Researcher: The target is the HicA toxin, an mRNase: MRQYTQRGFIRIVKNNGFQYNRHNGDHAIYVNDKGRHISIPRNLECVIARRLIKENNLVTDIKKKKK

The starting binder is a nanobody, numbered sequentially along its chain: QVQLQESGGGLVQPGGSLRLSCAASGDVSSIFNVGWYRQSPGKQRELVATIFSNGNTYHVYSVKGRFTISRENAKNAWYLQMNSLKPEDTGVYYCHADTYDTRDSWGQGTQVTVSS

Here is the predicted structure of the unmutated complex.
Amino acid sequence: MRQYTQRGFIRIVKNNGFQYNRHNGDHAIYVNDKGRHISIPRNLECVIARRLIKENNLVTDIKKKKK
Amino acid sequence: QVQLQESGGGLVQPGGSLRLSCAASGDVSSIFNVGWYRQSPGKQRELVATIFSNGNTYHVYSVKGRFTISRENAKNAWYLQMNSLKPEDTGVYYCHADTYDTRDSWGQGTQVTVSS
């Protein structure tokens, strides 16, 4: 079962076109070019990470390189 | 490694305008997003506007219609045009770049003070 740290998940989210907005409590808030927000908890459990991946169609291949 | 240098801050009256500039050097081809952030005393640093690799922009609600982020690829430079400035826009403005080589970069910041 894949484990995600908040930092590692943030990298995935950035690679999917999201940019840091601000914190809201223990959550880091990210926003994309369409104004969609992702809220990432500090203690990121894999159930939450998988839900966020599915809900936002995130590509999780962090080895993907820029062309 | 990417280095960022901001300029263009200053003291202006309410309703005035400023243009902030951010010049990048180093491995500039690794940059894929650039954003402007601001930090007011006693508050966290927060996003103002960002320009994504596809050229689309996002501006936070409080500055939408007043601020415009843009880029000039020939100069490896990004700008924040700030119109209709208000006292609540006062703060240190930082340029930030995301890069594909796993490290983001911040400038040192430029002070913007809007005072009646």

Where do they meet?

Modeller: The nanobody's framework residues Y37, Q44 and L47 lie along the target's strand from Q19 to H23. CDR2 covers the target's Q19 and V31 to G35, while CDR3 reaches its helical R11 and K14. All structures and binding outcomes here are computed predictions, not measurements.

Researcher: Taking the best design so far as the baseline, say whether N33T with Y58D raises binding.

Modeller: It doesn't; predicted binding falls. The binder's N33, in CDR1, grazes target F18 and Q19, and Y58, in CDR2, packs against V31 and G35. The variant has no reliable pose. Aspartate may cover that nonpolar patch poorly, though either replacement could be responsible.

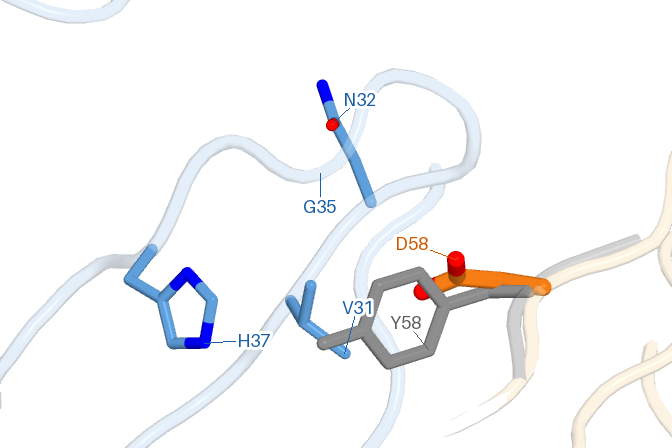
Y58D overlaid on the baseline pose near target V31 and G35, with the old side chain gray, the new orange and target residues blue. Dashes in these pictures mark polar contacts in a single prediction; the text counts only contacts that most of the models share.

Researcher: Does N56V with Y100F lose or gain affinity?

Modeller: It loses predicted affinity and cannot be placed confidently. In CDR2, N56 hydrogen-bonds to target D33, which valine's side chain cannot do. Y100, in CDR3, only brushes target K66, so I suspect position 56.

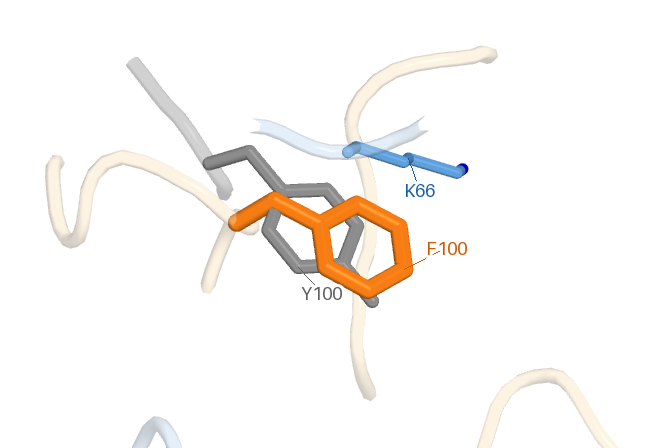
Y100F overlaid on the baseline pose near target K66.

Researcher: Assess whether N56Y with D104N damages binding.

Modeller: It does; modelled binding suffers, with no dependable pose. Tyrosine may be too long to reproduce N56's bond to target D33. D104, in CDR3, has no steady contact, but neutralizing it could also matter near a basic surface.

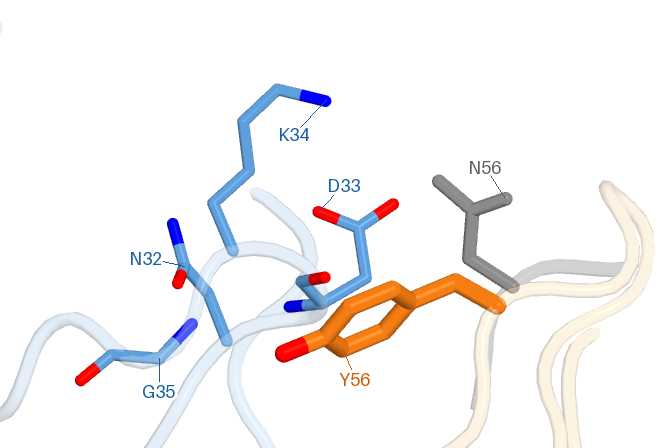
N56Y beside target N32, D33, K34 and G35.

Researcher: What's the outcome of Y58N with D104N?

Modeller: A predicted reduction, with the placement uncertain. Asparagine lacks the ring that Y58 lays on target V31 and G35, although D104N again confounds the comparison.

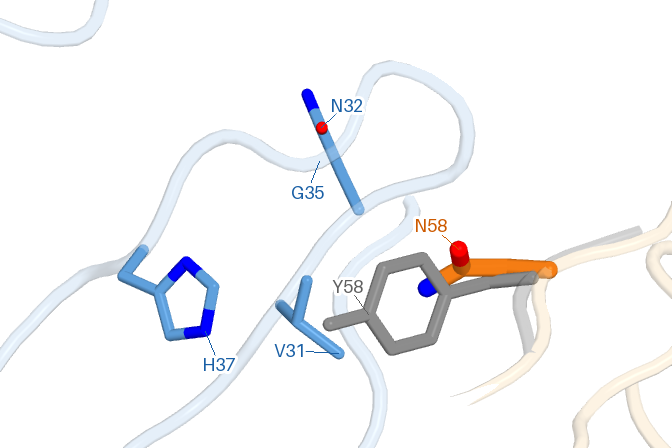
Y58N overlaid on the baseline pose near target V31, G35 and H37.

Researcher: Say whether D98I raises binding.

Modeller: It doesn't; it lowers computed binding and leaves no convincing pose. D98, in CDR3, forms a salt bridge with target K14 and a hydrogen bond with Q19. Isoleucine's side chain can make neither, which probably explains the loss.

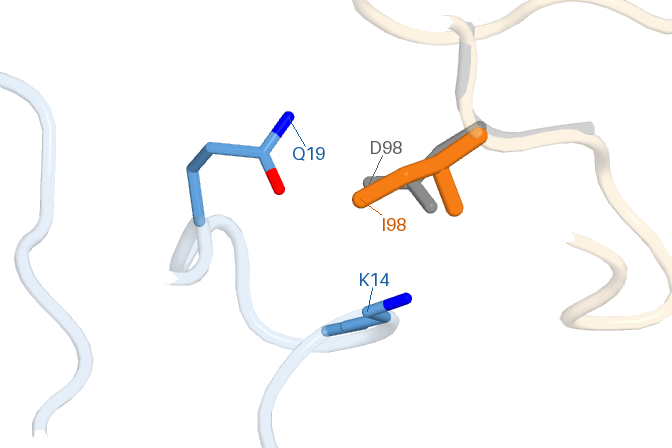
D98I overlaid on the baseline pose near target K14 and Q19.

Researcher: Does N33K with D98Q lose or gain affinity?

Modeller: It is predicted to lose affinity, and its position is unresolved. Glutamine can hydrogen-bond but lacks the charge to pair with target K14. Lysine also adds positive charge where the binder's N33 skims F18 and Q19, so both may contribute.

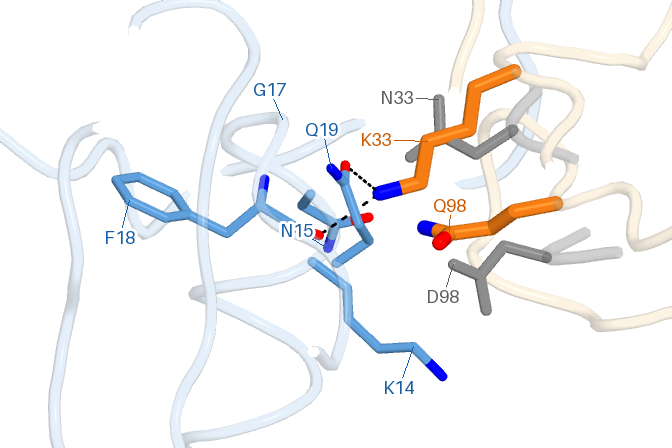
D98Q and N33K near target K14, N15, F18 and Q19.

Researcher: Assess whether F32N damages binding.

Modeller: It doesn't; predicted binding improves, and this becomes the baseline. The binder's F32, in CDR1, grazes target K14 and N15, whereas asparagine makes no steady contact. F52 also stops packing on target G17 and F18, and D98 on K14, though the salt bridge stays. These contacts don't explain the gain.

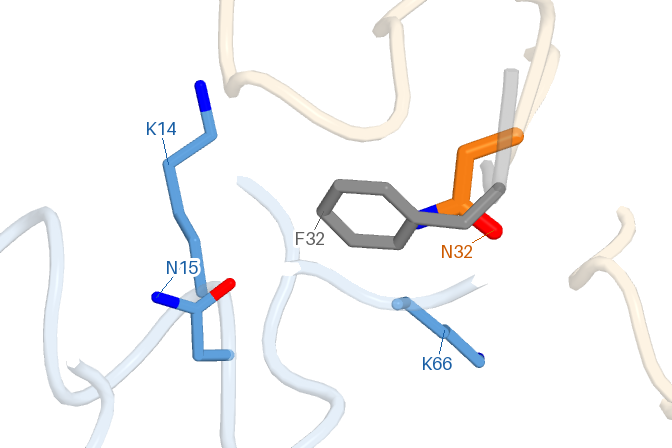
F32N near target K14, N15 and K66.

Researcher: What's the outcome of N32F with D98G?

Modeller: A large predicted reduction, without a trustworthy pose. The variant undoes the favorable replacement at binder position 32, and glycine removes the side chain that pairs with target K14. Both plausibly cost something.

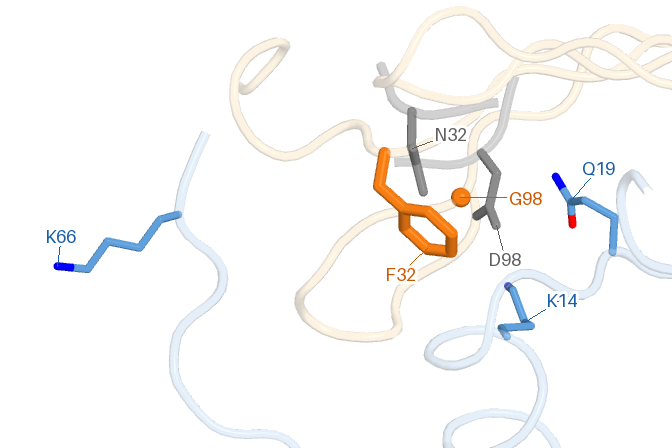
N32F and D98G near target K14, Q19 and K66.

Researcher: Say whether N54D raises binding.

Modeller: It doesn't; expected binding drops sharply, and no clear pose emerges. In this baseline, N54 of CDR2 hydrogen-bonds to target D33. Aspartate is similar in size but replaces a donor with a negative charge, which likely repels D33.

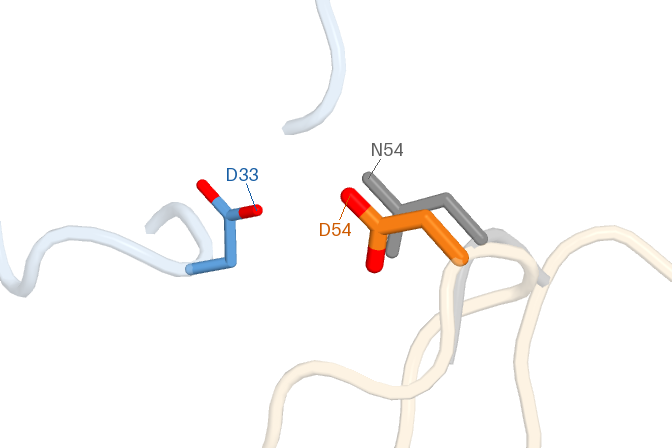
N54D beside target D33.

Researcher: Does N33L with F52M lose or gain affinity?

Modeller: It loses a great deal of predicted affinity and has no settled placement. F52, in CDR2, packs against target Q19, N32 and D33, and flexible methionine may be a poor substitute for its flat ring. The binder's N33 only brushes Q19, but leucine there could contribute.

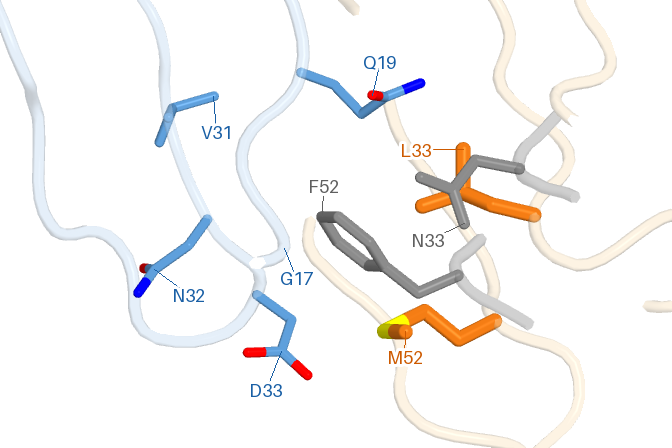
F52M and N33L near target Q19, N32 and D33.

Researcher: Assess whether Y100Q damages binding.

Modeller: It doesn't; modelled binding is stable, and the baseline stays. Neither tyrosine nor glutamine holds a steady target contact here, suggesting that the ring is dispensable.

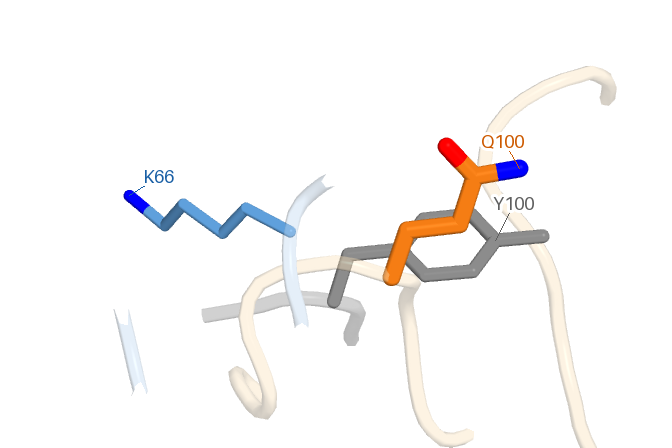
Y100Q near target K66.

Researcher: What's the outcome of Y100W with D101G?

Modeller: No meaningful predicted shift, so neither is kept. The original CDR3 residues have no steady contacts. Tryptophan packs on target K65 and K66, and glycine grazes R11. Perhaps touching that lysine-rich tail is worth little, or the replacements offset each other.

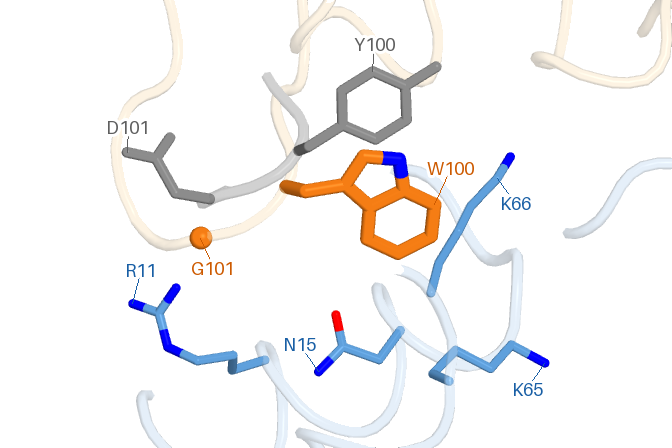
Y100W and D101G near target R11, K65 and K66.

Researcher: Say whether F52L with Y58F raises binding.

Modeller: It doesn't; computed binding falls steeply, with no credible pose. Leucine removes the ring lying on target Q19, N32 and D33. Phenylalanine keeps the ring that meets V31, G35 and, in this baseline, H37, but drops its hydroxyl. I can't separate their effects.

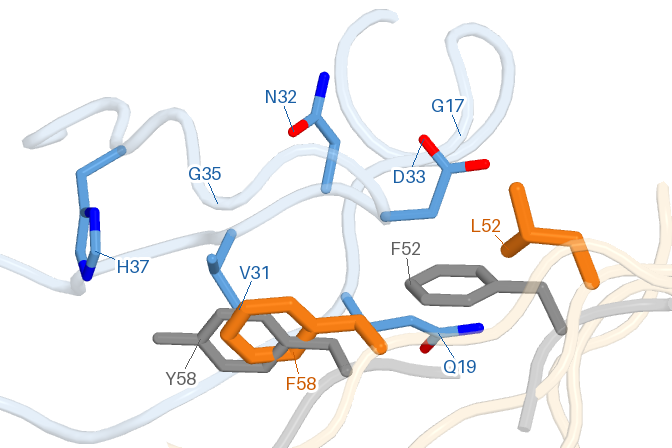
F52L and Y58F near target Q19, V31, D33 and H37.

Researcher: Does D98E with T99D lose or gain affinity?

Modeller: It gains predicted affinity, and both enter the baseline. E98 keeps the salt bridge to target K14 and adds packing against it, perhaps through its longer reach. Position 99, also in CDR3, has no steady contact before or after, while the binder's D101 gains a backbone hydrogen bond to R11. Extra negative charge may suit this basic helix, but neither replacement is isolated.

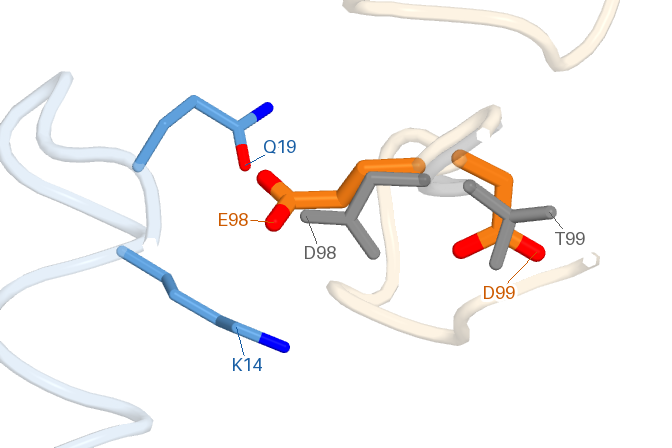
D98E and T99D near target K14 and Q19.

Researcher: Assess whether T57S with Y58F damages binding.

Modeller: It does; predicted binding suffers badly, and the pose is uncertain. T57, in CDR2, barely reaches target D33, while Y58 rests on V31 and G35. Y58F features in both this large loss and an earlier one, hinting that the hydroxyl matters, though the contacts don't show why.

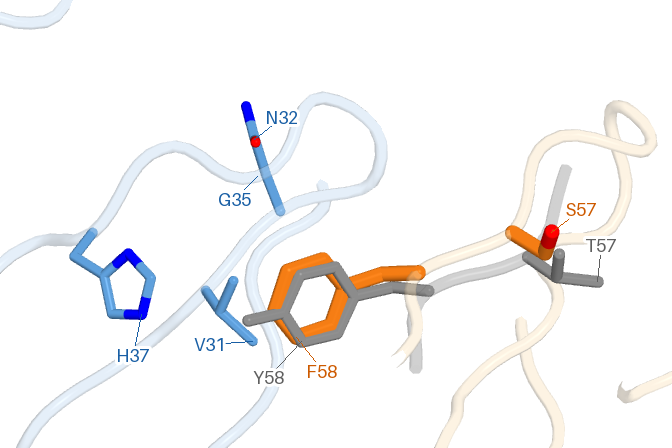
Y58F and T57S near target V31, G35 and H37.

Researcher: What's the outcome of S29D with V34M?

Modeller: A predicted improvement, and both are carried forward. Neither CDR1 position touches the target steadily before or after, so contacts offer no explanation. Long-range attraction to a basic target or altered packing within the nanobody are only possibilities.

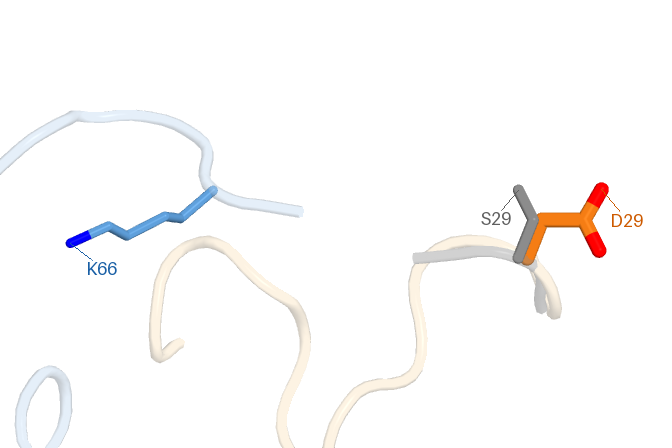
S29D near target K66.

Researcher: Say whether N54V with Y100L raises binding.

Modeller: It doesn't; it lowers modelled binding. Valine packs against target D33 but loses N54's hydrogen bond. Y100 now packs on target K67, whereas leucine only skims K65 and K67. Position 100 tolerates earlier replacements, so the missing bond seems the likelier cause.

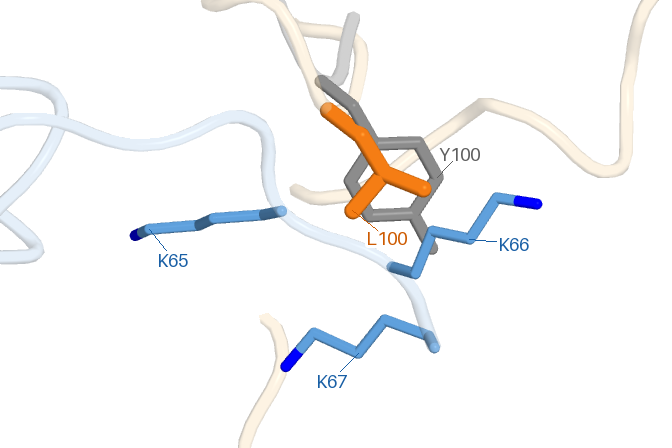
Y100L near target K65, K66 and K67.

Researcher: Which design is best overall?

Modeller: The one carrying S29D, F32N, V34M, D98E and T99D: QVQLQESGGGLVQPGGSLRLSCAASGDVDSINNMGWYRQSPGKQRELVATIFSNGNTYHVYSVKGRFTISRENAKNAWYLQMNSLKPEDTGVYYCHAEDYDTRDSWGQGTQVTVSS

It is predicted to bind far better than the start, with moderate confidence in the interface.

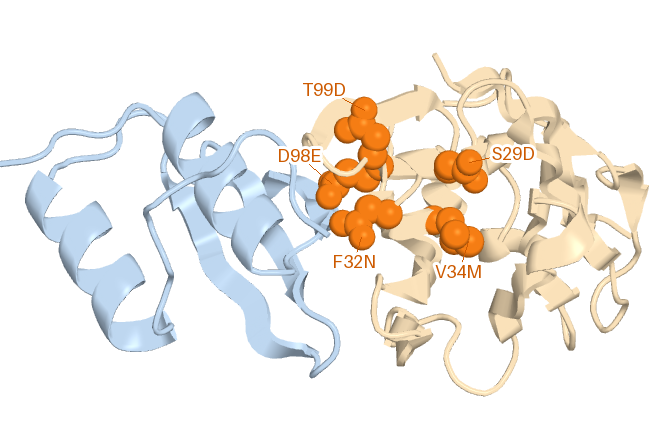
The final complex, with the target pale blue, the binder pale orange and the changed side chains as orange spheres.

Researcher: What does this target want from a binder?

Modeller: The predictions favor an acidic CDR3 against the target's basic helix. Position 98 wants a carboxylate for K14, and the best design also pairs D104 with K14 and D101 with R11, while T102 hydrogen-bonds to both.

In CDR2, they favor the neutral donors N54 and N56 facing target D33, phenylalanine at 52 over Q19, N32 and D33, and tyrosine at 58 over V31 and G35. Only N54 among these is varied alone. The framework's Y37, Q44 and L47 hold the target's strand from Y20 to H23, largely through hydrogen bonds, but are untested. In CDR1, asparagine is preferred to phenylalanine at 32, and in CDR3, position 100 looks fairly tolerant.

The predictions argue against neutralizing position 98, putting an acid at 54, trading the CDR2 donors for hydrophobic residues, or disturbing either CDR2 aromatic residue.